Mutating a minibinder against an MmyB-like ligand binding domain

Target, the ligand binding domain of an MmyB-like transcription regulator from Micrococcales: MDGIAPLLAELVAALPTTPAIVVDGRWDVIASNALAQAVSPSLTAGVNLAEATFDNLSAHRTLPQWQDVSARMAGLLKESVSAAGDARSRAEGLRADLAGRSADFARAWNDATVPAEYALEVTMDHPDVGRIEITYELLRVPDADQTLILGHVAPGSLSERRLYELAAHLDPPAR

Starting binder, 74 residues: MSEEEKIRKELEKKYSELVRKMKERGLSESTQKLLMSVFDVVYEAIEKRGGKYVYRFLLRFLSSIIDFVEKKND

The target site combines a helical face (Leu7, Glu10, Leu11, Ala14), strands bearing Glu137, Leu139, Leu150 and His152, and neighboring loops. The binder meets it mainly through helices 2 and 3. All structures and outcomes here are computed, and none is measured. Each round mutates the baseline, the best binder so far.

Round 1. Ser30 to Lys and Leu35 to Ile, both in helix 2. Ser30 has no stable contact, and Leu35 grazes target Leu11. Predicted affinity increases, and the pair becomes the baseline. Lys30 brushes target Asp2, while Ile35 has no lasting partner. Charge attraction may help, but these faint contacts explain little, and neither mutation can be credited alone.

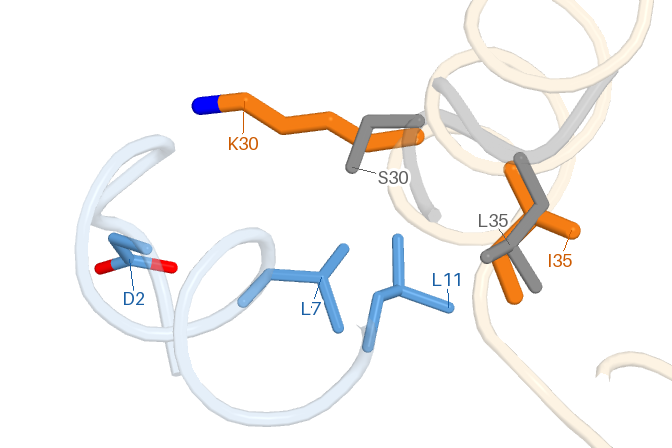
Ser30 to Lys and Leu35 to Ile near target Asp2, Leu7 and Leu11, with old side chains gray, new ones orange and target residues blue. Dashes in these pictures mark polar contacts in a single prediction; the text follows the consensus of the predictions, so the two can differ.

Round 2. Leu34 to Val and Val41 to Glu, in helix 2. Leu34 rests on target Ile4 and Leu7, and Val41 on target Leu139 and Pro142. The pair ranks far worse and is dropped. Val34 keeps both partners, whereas Glu41 retains only Leu139. A charge on a hydrophobic patch is a plausible cost, though this round cannot separate the mutations.

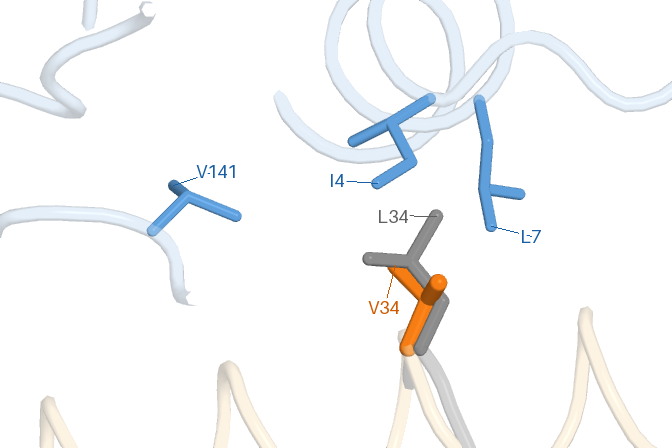
Leu34 to Val with target Ile4, Leu7 and Val141.

Round 3. Arg49 to Lys in helix 2 and Ile65 to Val in helix 3. Arg49 forms a salt bridge with target Glu137 and lies against His152; Ile65 skims target Leu11 and Leu15. Predicted affinity is much lower, so the baseline stays. Lys49 keeps the bridge but loses His152, and Val65 reaches only Leu11. Thinner packing at either position could be responsible.

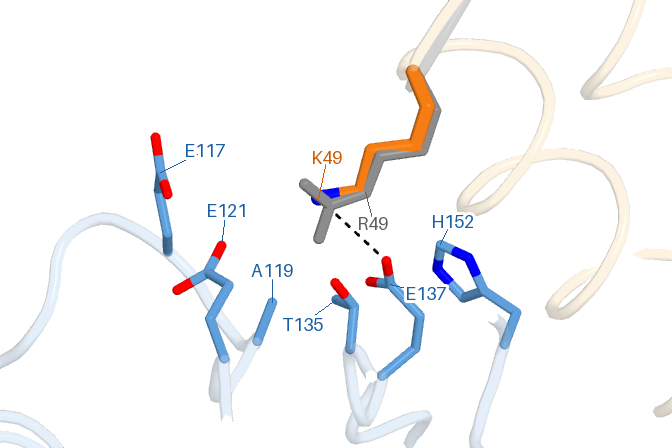
Arg49 to Lys with target Glu121, Glu137 and His152.

Round 4. Lys72 to Arg, in the binder's final loop. Lys72 touches target Leu7 and pairs with Glu10. Predicted affinity is about the same, and Lys72 is retained. Arg72 preserves the salt bridge without touching Leu7, suggesting that either positive side chain serves.

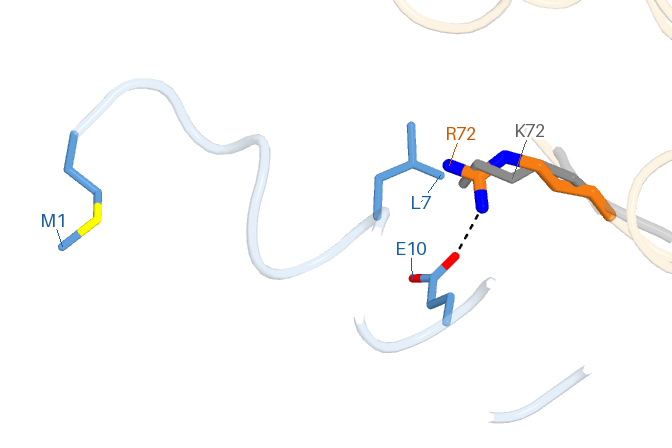
Lys72 to Arg with target Leu7 and Glu10.

Round 5. Leu34 to Val alone, where leucine contacts target Ile4 and Leu7. The predicted effect is positive, and Val34 joins the baseline. It keeps only Leu7, while binder Ala45 gains contact with target Glu137. A smaller side chain may let helix 2 settle more comfortably. By inference, Glu41 is the likelier liability in round 2.

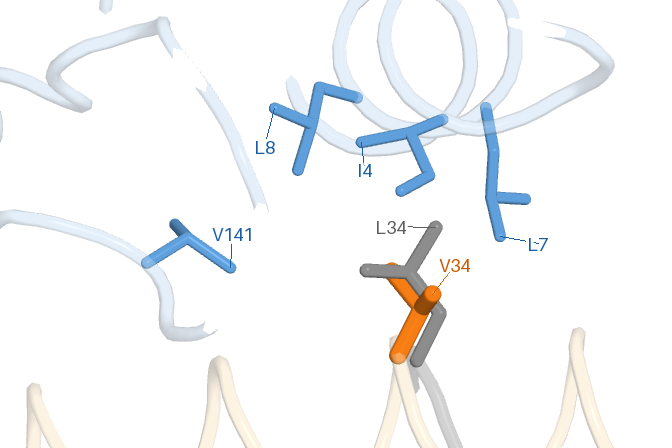
Leu34 to Val with target Ile4, Leu7, Leu8 and Val141.

Round 6. Val42 to Leu, in helix 2. Val42 sits against Leu139 and Leu150 on the target's strands. Predicted affinity decreases sharply, and valine stays. Leu42 trades Leu150 for Glu137, and binder Val38 loses target Leu11 and Val141. The longer side chain probably fits poorly and disturbs nearby packing.

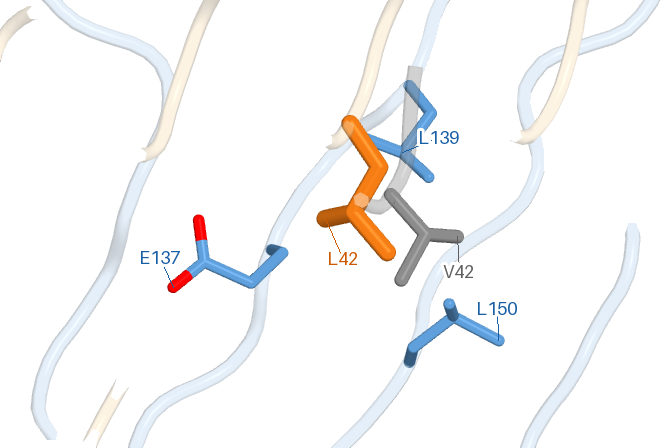
Val42 to Leu with target Glu137, Leu139 and Leu150.

Round 7. Thr31 to His and Ile35 to Leu, in helix 2. Thr31 contacts target Leu7; Ile35 has no regular partner. This variant ranks far worse and is set aside. Both new residues touch Leu7, His31 also reaches target Asp2, and binder Val38 loses target Leu11. Crowding around Leu7 may shift the helix, so added contacts need not mean a better fit.

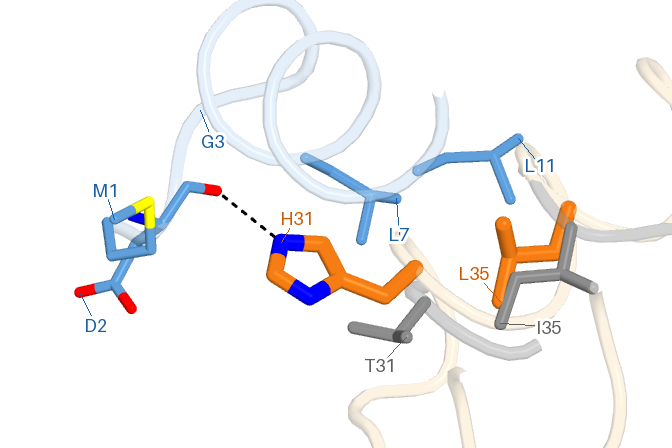
Thr31 to His and Ile35 to Leu with target Asp2, Leu7 and Leu11.

Round 8. Val41 to Glu and Lys72 to Arg. Val41 covers target Leu139 and Pro142, while Lys72 meets target Leu7 and Glu10. The predicted effect is strongly negative, and neither is kept. Arg72 holds its salt bridge and binder Arg49 gains one with target Glu121, but Glu41 loses Pro142, and binder Val38 and Val42 lose target Val141 and Leu150, respectively. Since Arg72 alone is neutral in round 4, glutamate is again the likely cause.

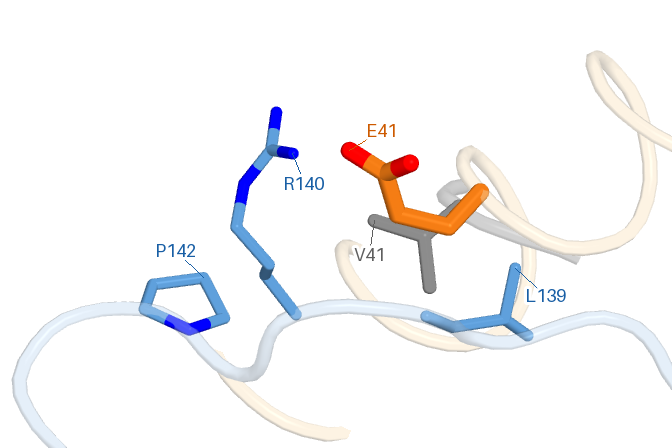
Val41 to Glu with target Leu139, Arg140 and Pro142.

Round 9. Ser28 to Thr, in the loop before helix 2, where serine makes no persistent target contact. The ranking is essentially unchanged, as is the baseline. Thr28 also lacks a partner, which probably explains the indifference.

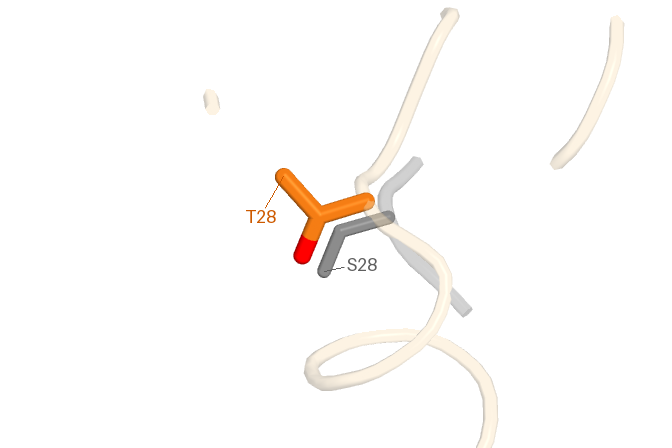
Ser28 to Thr, with no target residue close enough to draw.

Round 10. Arg60 to Lys, in helix 3. Arg60 leans on target Tyr164 and hydrogen-bonds to it. Predicted affinity holds roughly level, and arginine remains. Lys60 keeps the hydrogen bond but packs against target Thr17 instead, apparently an even exchange.

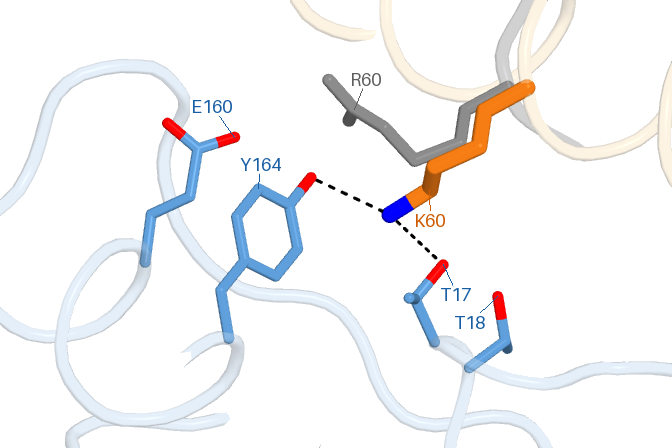
Arg60 to Lys with target Thr17, Glu160 and Tyr164.

Round 11. Asn73 to Ser, in the final loop, where asparagine does not durably engage the target. The predicted effect is neutral, and the mutation is not adopted. Ser73 is likewise unengaged, consistent with a position outside the interface.

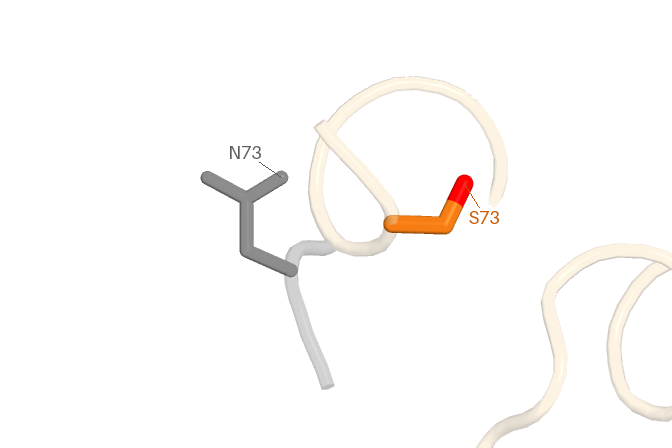
Asn73 to Ser, with no target residue within drawing range.

Round 12. Val41 to Gln, replacing the side chain on target Leu139 and Pro142. The variant ranks about level with the baseline, which keeps valine. Gln41 retains Leu139 and hydrogen-bonds to the backbone of target Arg140. Binder Val42 loses its packing, while binder Lys33 and Arg56 gain target Pro142 and Glu160, respectively, so gains may offset losses. Glutamine resembles glutamate in size, suggesting that negative charge is the problem at 41.

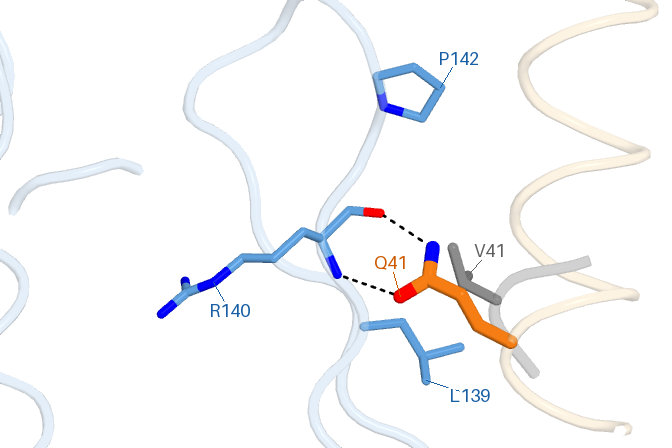
Val41 to Gln with target Leu139, Arg140 and Pro142.

Round 13. Phe68 to Val, in helix 3. The ring spans target Leu7, Glu10, Leu11 and Ala14. Predicted affinity decreases greatly, and Phe68 stays. Val68 reaches only Leu11, and other contacts rearrange, with binder Phe57 losing target His152. Valine seems too small to cover this helical face.

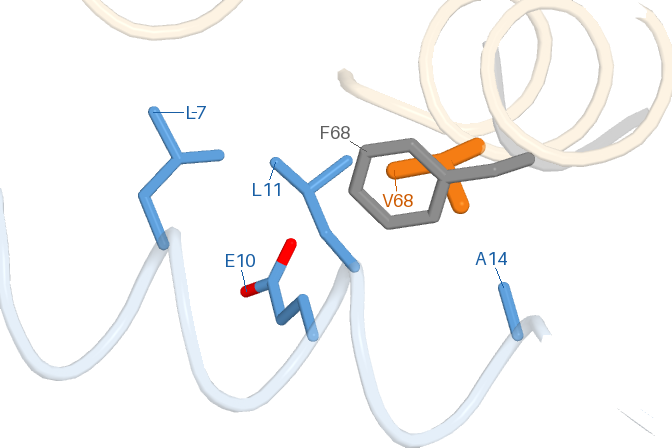
Phe68 to Val with target Leu7, Glu10, Leu11 and Ala14.

Round 14. Phe57 to Tyr and Phe68 to Lys, in helix 3. Phe57 contacts target Thr18 and His152, and Phe68 covers the target helix from Leu7 to Ala14. The pair ranks far worse and is discarded. No reliable bound arrangement emerges, so new contacts cannot be assigned. Losing the ring at 68 could suffice, given round 13; the effect of Tyr57 remains unknown.

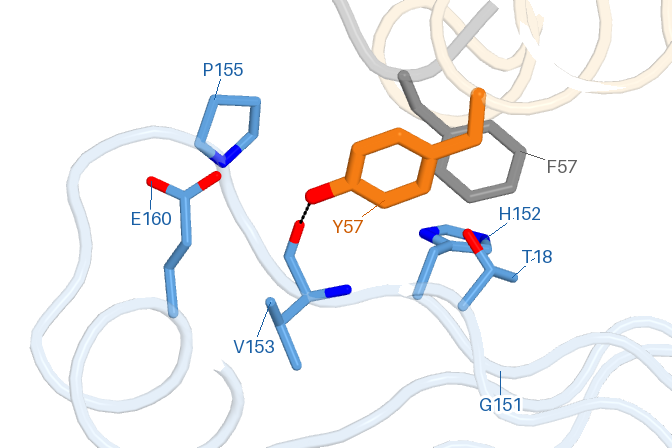
Phe57 to Tyr with target Thr18, His152 and Pro155.

Round 15. Ala45 to Asn, in helix 2, where the methyl group meets target Glu137. Predicted affinity is lower, leaving alanine in place. Asn45 contacts target Leu139 instead, while binder Arg49 loses target His152 and binder Val38 loses target Val141. A larger, polar group may hinder the helix's close approach to the strands.

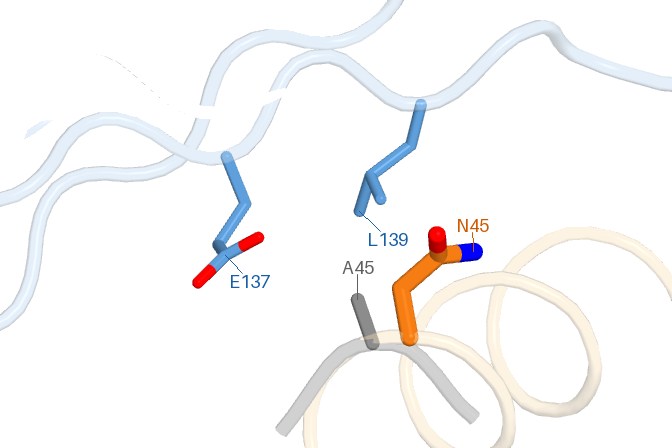
Ala45 to Asn with target Glu137 and Leu139.

Round 16. Thr31 to His in helix 2 and Ser64 to Asp in helix 3. Thr31 rests on target Leu7; Ser64 lightly touches target Ala14, Leu15 and Pro16. Predicted affinity hardly moves, and the baseline stands. His31 keeps Leu7, and Asp64 settles against Pro16. Unless the two effects cancel, histidine is tolerated, pointing to Leu35 or its combination with His31 as the trouble in round 7.

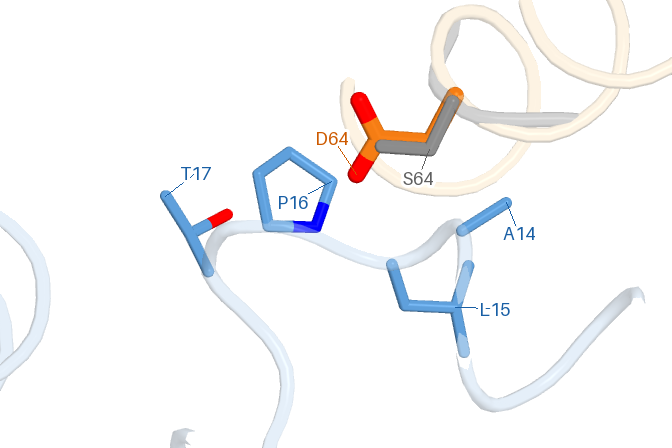
Ser64 to Asp with target Ala14, Leu15, Pro16 and Thr17.

The best design comes from round 5 and carries Ser30 to Lys, Leu34 to Val and Leu35 to Ile. It ranks better than the start, and its interface is predicted with confidence.

Final binder: MSEEEKIRKELEKKYSELVRKMKERGLSEKTQKVIMSVFDVVYEAIEKRGGKYVYRFLLRFLSSIIDFVEKKND

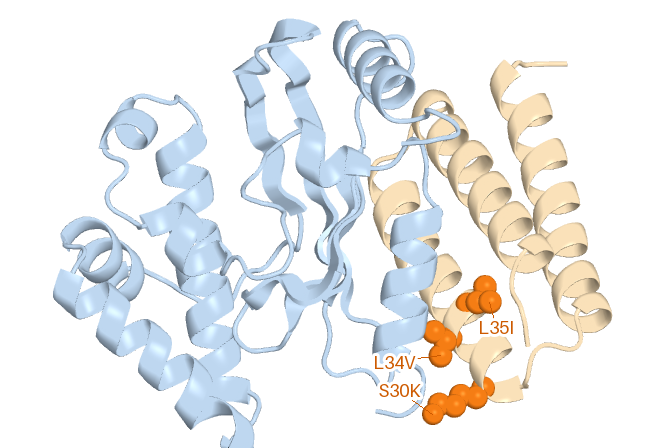
The whole final complex, with the target pale blue, the binder pale orange and side chains that differ from the start as orange spheres.

Against this target, the predictions favor compact side chains along binder helix 2: valine at 34 against target Leu7, valine at 42 against Leu139 and Leu150, and alanine at 45 beside Glu137. Binder Val38, on target Leu11 and Val141, is not mutated but loses contacts in several poorer variants. Position 41 accepts valine or glutamine, and Lys30 and Ile35 are supported as a pair.

On binder helix 3, the predictions favor a large hydrophobic ring at 68. Phe57 and Phe61 add packing, though neither is tested alone. Arginine at 49 is the safer partner for target Glu137 and His152, while either lysine or arginine suits 60 (target Tyr164) and 72 (target Glu10). The changes to avoid are shrinking 68, enlarging 42 or 45 and, by inference, placing a negative charge at 41.